# Minibinder design against a Rotaria peptidase M14 domain-containing protein

The starting design is a 63-residue minibinder modelled against a peptidase M14 domain-containing protein from Rotaria, possibly just one domain of it.

Target sequence: MLMDRLWRRTRSKTSVPFCYGADPNRNWDYHWCERGASSDPCSDLFCGEKAFSEIEIAQVAKFIASQRDTIVNYINFHAYSQMWMSPWGYTTMRPAQFKLQDDGSIQAINALTAVHSTKYLHGSIAQTIYLSSGSTADWAYGIANITFSYGVELRDTGMCI

Starting binder: MFEFFGLSDELKAFLSKQFSDEEKRDLRSVISIDESAFKSEESREKIAEALKGRAAFLKKREQ

Co-folded model of the target and the binder:
């Protein structure tokens, strides 16, 4: 059961009774609801009724867009693994700036491992974990032009002692 | 700029203690997170250390 993923889901009504919300990391208007997302409102990977259908996501995107000339680093933290990843999630192809982004991932991992003896993977989202369309990191890079855009998985230690 | 989305006042306060006003300004970062997955002190420290590493990397590139 994916109990922790369910509470991260938004709470908007859908076209299907008893199925609420969308995956906030599948709702972004860049390759929205392609591979690695679901149009089924009852799926854990539901992309929303339309791109930016979830108000909390639309508000974050609006802020990022309004500050795109100032923001150089965007990080979206998740909890299920030990990975520091950069675009793309929607395709296995890599951006032209992949090496620059991945150098940034390596430097962040080096800082983490100097304090916490834990190994992290790095690479593009699609090649490191799985295909994921409509993601926040892809949108921040592809639309907002924030070069250092990342999806980061940190191990969830709040549930296990 | 140092802006957070999805964080409680508690986690914002924790992170504010980790960074000087200069670091917050110079980081030019937006962080989005579902903080309910990061309840342990260890996981919160990992977020802070990751951001310190990003700050150091970005500062080095601005020279």

The binder's second strand, residues 29–33, pairs with target strand N73–F77 through backbone hydrogen bonds. On one side, binder M1, E3 and F5 cover target F63. On the other, the binder's fourth helix lies across target F77, W84, L112 and F148.

Every structure and binding outcome here comes from computation, not experiment. Each variant is made from the current lead, initially the starting design, and compared with it. Replaced residues always belong to the binder.

## 1. D34→Q and F57→H

Loop residue D34 touches target W7 and R8, while F57, in the fourth helix, rests against target G104, Q107 and F148. The variant is predicted to bind much more weakly. The binder shifts, Q34 ends up against target W84, and H57 finds no stable partner. The smaller, more polar histidine may suit the F148 patch poorly, though the two effects cannot be separated.

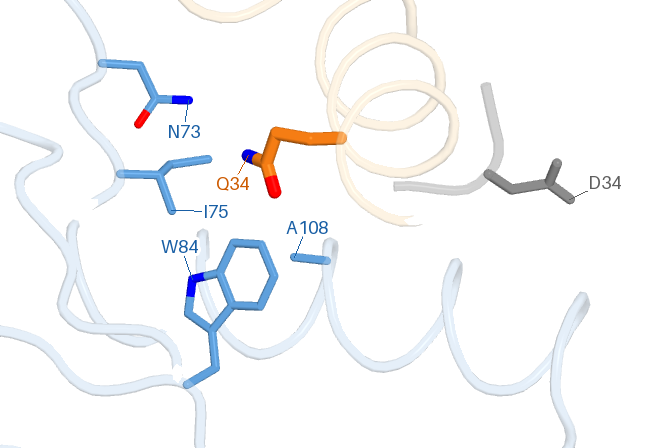
D34→Q near target N73, I75, W84 and A108, with the old binder overlaid on the new pose, the old side chain gray, the new one orange and target residues blue. Dashes in these pictures mark polar contacts in a single prediction; the text follows the consensus of the predictions, so the two can differ.

## 2. I47→F and E49→L

In the fourth helix, I47 contacts target F77 and E49 contacts target V115. Predicted affinity is far lower. Both new residues keep those partners, but binder F38 loses target F77, H78 and L154. Crowding by the ring at 47 is possible, but unproven.

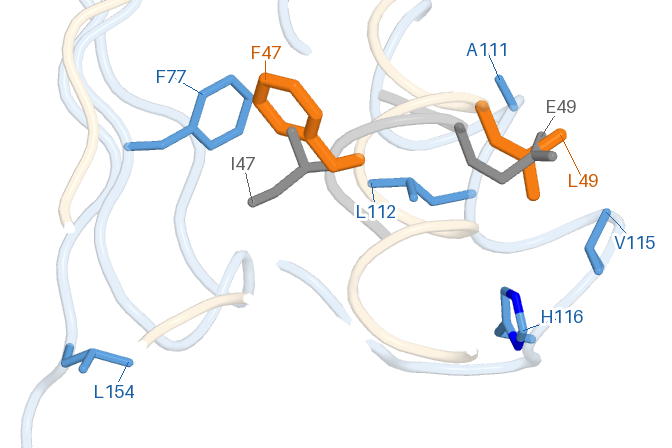
I47→F and E49→L with target F77, L112, V115 and L154.

## 3. D34→E and R54→M

D34 lies against target W7 and R8. R54, in the fourth helix, hydrogen-bonds to target N73 and the G104 backbone and touches I75, W84 and Y150. The modelled interface improves, and this variant becomes the current lead.

E34 keeps its partners and adds a backbone hydrogen bond with target F77 and a hydrogen bond to H78. M54 sits against target N73, G104 and Y150. Methionine may help by filling a largely nonpolar site without burying a charge, though neither replacement is tested alone.

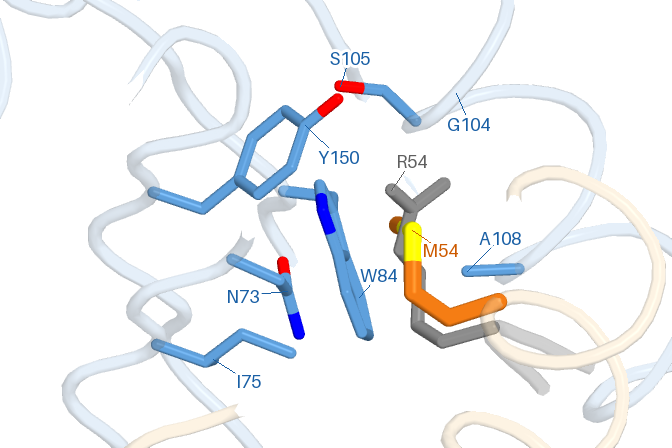
R54→M among target N73, I75, W84, G104 and Y150.

## 4. S43→E and L58→K

Within the fourth helix, S43 only grazes target D156, whereas L58 nestles against target V72, N73 and F148. The predicted effect is negative. E43 makes little contact, and K58 retains only V72. A charged lysine is plausibly a poor substitute for leucine beside the F148 ring.

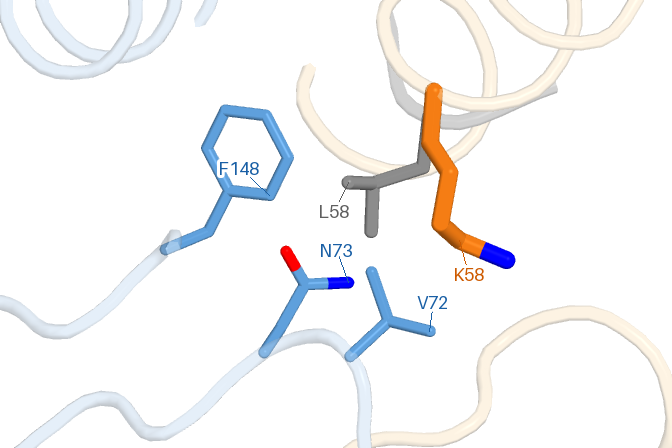
L58→K beside target V72, N73 and F148.

## 5. L27→Y

L27, in the second helix, brushes target V72 and N73. With tyrosine here, the design is predicted to bind more weakly. Y27 has no persistent target contact, and binder M1 loses target Q67 and T70. The local contacts do not explain the decline.

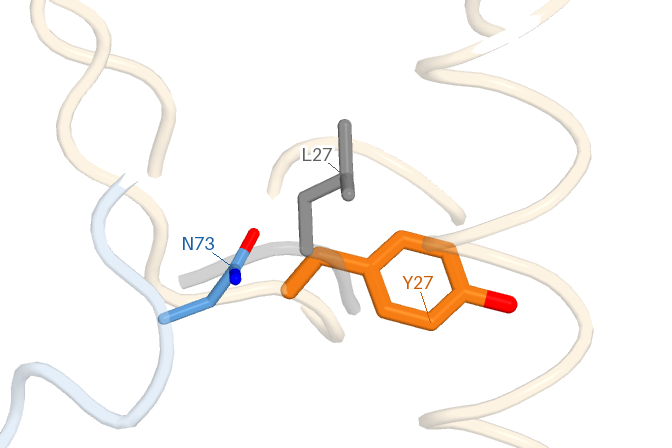
L27→Y near target N73.

## 6. V30→M, E42→Q and S43→Q

Strand residue V30 contacts target F63, I64, I71 and Y74, and its backbone bonds to N73 and I75. E42 hydrogen-bonds to target T157, and S43 skims target D156. The three replacements are predicted to be tolerated, with no real gain, so the current lead stays.

M30 keeps all of valine's contacts, suggesting room for a longer hydrophobic side chain. Q42 now touches target H116, and Q43 scarcely reaches target A79.

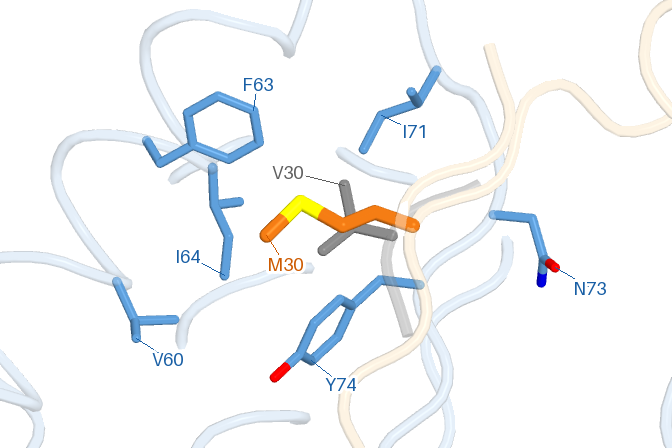
V30→M among target F63, I64, I71 and Y74.

## 7. V30→P

V30 provides both hydrophobic packing and backbone hydrogen bonds to target N73 and I75. The modelled interface deteriorates. P30 still touches target F63, I71 and Y74, but both backbone links vanish, as does the one from binder R28 to N73. Proline lacks an amide hydrogen and fits poorly in paired strands, which likely explains why it differs from methionine.

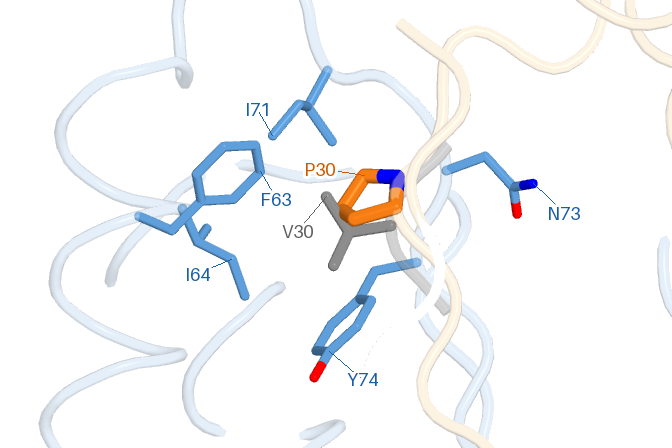
V30→P with target F63, I71, N73 and Y74.

## 8. I33→V

I33 ends the binder's pairing strand and leans on target F77. Predicted affinity is about the same, and the replacement is not kept. V33 still reaches F77, so isoleucine's extra carbon appears dispensable.

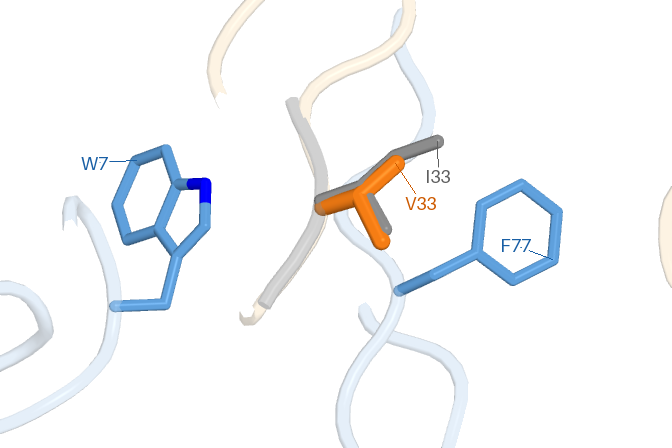
I33→V beside target W7 and F77.

## 9. S36→D

S36, in the third helix, makes only glancing contact with target A79. The predicted effect is roughly neutral, leaving the current lead in place. D36 has no lasting target contact, consistent with a peripheral position.

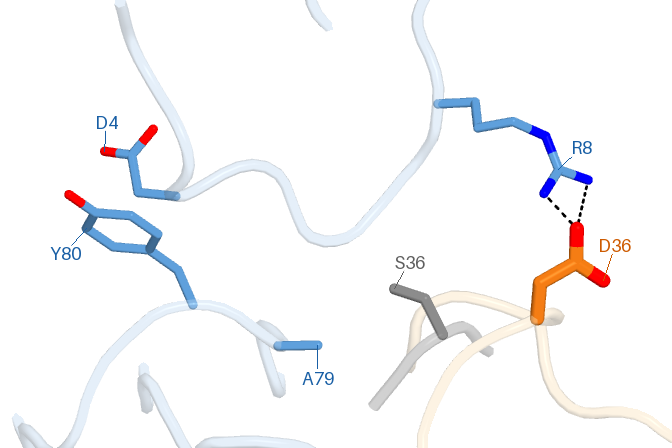
S36→D near target D4, R8, A79 and Y80.

## 10. I31→A, A37→L and F57→L

Strand residue I31 touches target I75 and F77, and A37, in the third helix, touches target H78 and A79. F57 covers target D103, G104, Q107 and F148. Together these replacements are predicted to be severely damaging.

A31 loses I75 and L57 loses D103, while L37 adds target F77 and L154. Shrinking two hydrophobic side chains may loosen the packing, or L37 may crowd its site. Both variants replacing F57 fare very poorly in the predictions, though neither isolates it.

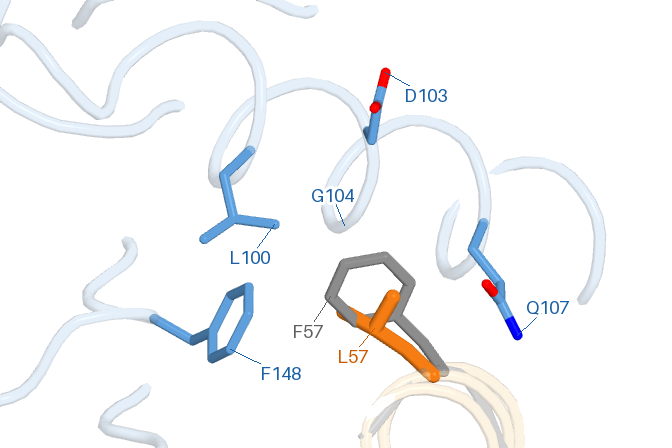
F57→L with target D103, G104, Q107 and F148.

## 11. E3→I, E42→A and G53→Y

E3, in the first strand, lies on target F63. In the fourth helix, E42 bonds to target T157 and G53 sits just within reach of target Q107 and A111. Predicted affinity is lower.

I3 keeps F63, A42 loses contact, and Y53 settles against A111. Binder M1 also lets go of target F63, Q67 and I71. The responsible replacement is unclear, but the added ring does not offset the losses.

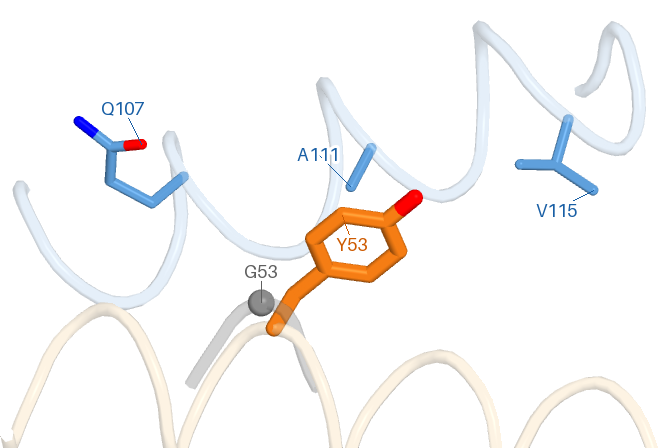
G53→Y near target Q107, A111 and V115.

## 12. L27→D, R28→W and E42→A

L27 lightly touches target V72 and N73, and loop residue R28 makes backbone hydrogen bonds with both. E42 bonds to target T157. This combination is predicted to bind more weakly.

D27 contacts V72, and A42 only grazes target H116. W28 lies on target T70 and I71, and its backbone bonds to T70 and V72, giving up N73. Binder M1 loses target F63, Q67 and T70, so the bulky ring may be displacing it.

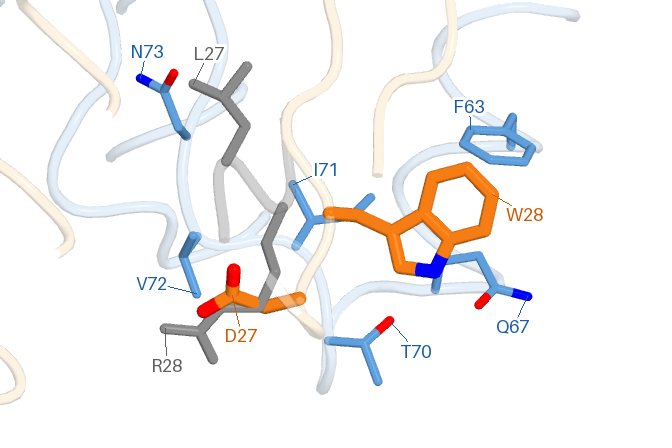
L27→D and R28→W with target T70, I71, V72 and N73.

## 13. S40→L and L58→S

Loop residue S40 hydrogen-bonds to target D156, and L58 contacts target V72, N73 and F148. The predicted effect is negative. L40 cannot keep serine's bond, while S58 bonds to N73 and still touches F148 but loses V72. Alongside variant 4, this suggests that position 58 prefers a hydrophobic residue, although the lost bond at 40 may contribute.

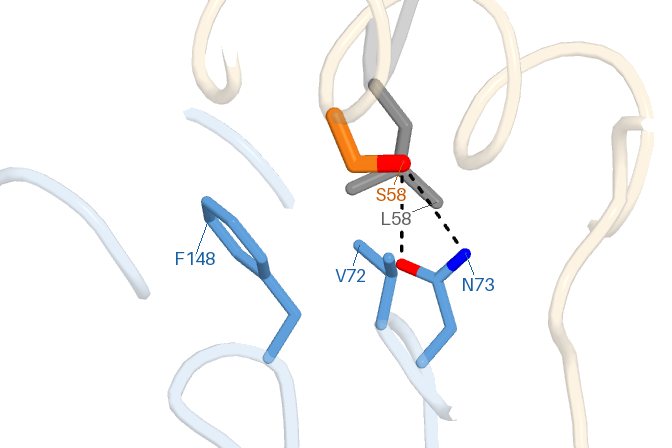
L58→S beside target V72, N73 and F148.

## 14. E34→G

E34 touches target W7 and R8, bonds to H78 and pairs with the F77 backbone. Glycine is predicted to be tolerated, and the current lead is unchanged. G34 keeps only faint contact with F77. Since those interactions seem expendable, R54→M is the likelier source of the gain in variant 3.

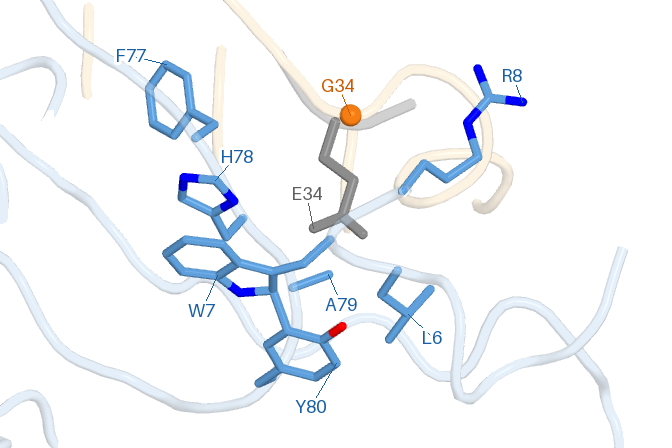
E34→G near target W7, R8, F77 and H78.

## 15. S29→A

S29, in the pairing strand, touches target N73 and hydrogen-bonds to it. The variant is predicted to bind more tightly and becomes the current lead. A29 keeps the contact without the bond. Perhaps the hydroxyl costs more to strip of water than its bond repays; no new contact explains the gain.

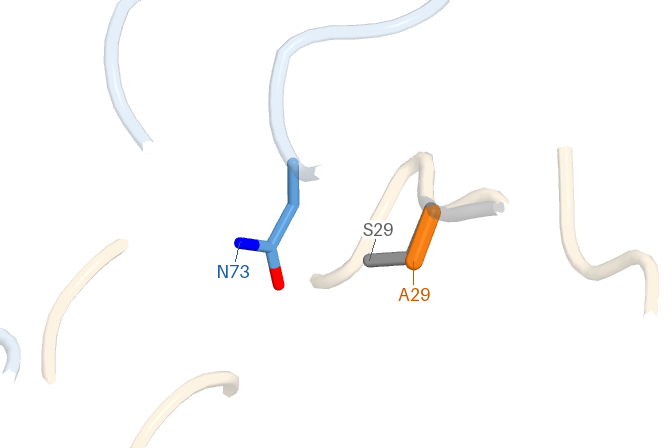
S29→A beside target N73.

## 16. R28→Y

R28 rests on target V72, with backbone bonds to V72 and N73. The modelled interface deteriorates sharply. Y28 moves onto target T70 and I71 and loses the N73 bond, while binder M1 loses target F63 and Q67. This echoes the tryptophan in variant 12, suggesting that a ring here disturbs both the strand pairing and the binder's N-terminus.

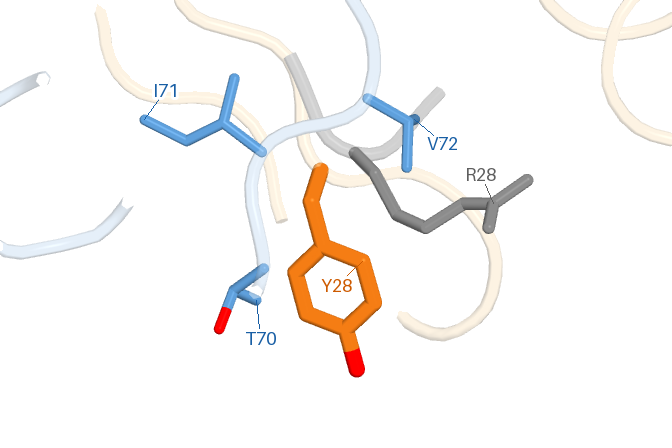
R28→Y with target T70, I71 and V72.

## 17. S32→R, E45→I and M54→Y

Strand residue S32 hydrogen-bonds to target Y74, touches N76 and pairs with the I75 and F77 backbone. In the fourth helix, E45 bonds to target H116, and M54 contacts target W84, G104 and Y150. Predicted affinity is lower.

R32 preserves the pairing and reaches target V60, I45 loses contact, and Y54 adds target I75, A108 and a bond to N73. Despite these extra contacts, the charge beside V60 or the bulk at 54 may be costly.

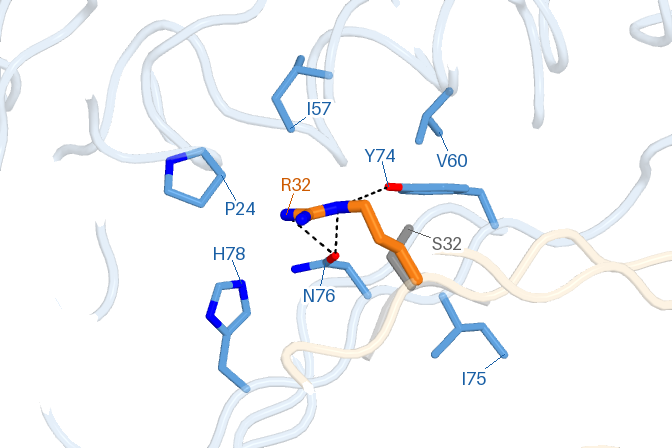
S32→R among target I57, V60, Y74 and N76.

## 18. L11→Q, S32→Y and E49→I

L11, in the first helix, has no regular target contact. S32 sits against target Y74 and N76, bonding to Y74, and E49 touches target V115. The set is predicted to be advantageous and becomes the current lead.

Q11 stays clear of the target. Y32 gives up the Y74 hydrogen bond but keeps the strand pairing and extends to target I57 and V60. I49 spreads across target A111, L112 and V115. Better coverage of these nonpolar patches is a likely reason, though the credit cannot be divided. Leucine at 49 reaches only V115 in variant 2, where I47→F clouds the comparison.

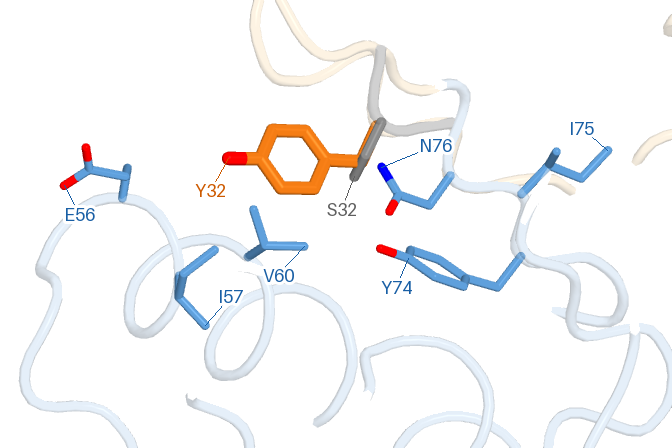
S32→Y among target I57, V60, Y74 and N76.

## The resulting design

The best design overall is variant 18, carrying L11→Q, S29→A, S32→Y, D34→E, E49→I and R54→M. It is predicted to bind much more tightly than the starting design, and its interface is modelled with confidence.

Final binder: MFEFFGLSDEQKAFLSKQFSDEEKRDLRAVIYIEESAFKSEESREKIAIALKGMAAFLKKREQ

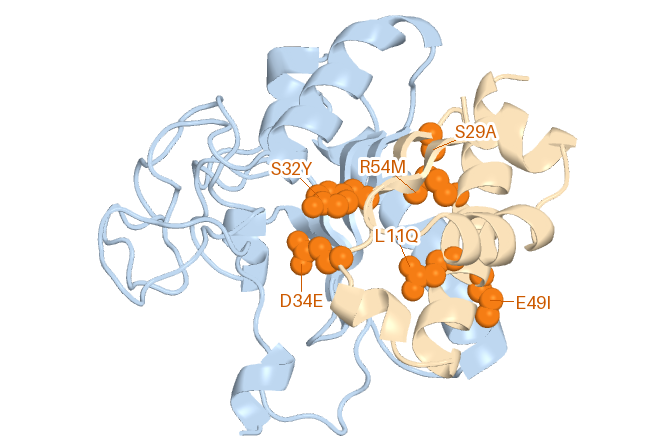
The final complex, with the target pale blue, the binder pale orange and side chains that differ from the start shown as orange spheres.

## What this target wants from a binder

The predictions favor an intact backbone pairing between binder residues 28–34 and target V72–F77, flanked by hydrophobic packing. Along the binder's strand, they favor alanine at 29, valine or methionine at 30, and isoleucine or valine at 33. On its fourth helix, the evidence comes from combined replacements and points to I47 on target F77, methionine at 54 by target W84 and Y150, and F57 and L58 around target F148. Tyrosine at 32 and isoleucine at 49 are favored as part of one set, covering the target's I57/V60 and A111/L112/V115 patches. Binder positions 34 and 36 appear permissive.

The predictions disfavor proline at 30, tyrosine at 27 and aromatic rings at 28. Less certainly, they argue against smaller residues at 57 and polar ones at 58. Extra hydrogen bonds or contacts do not by themselves raise predicted affinity.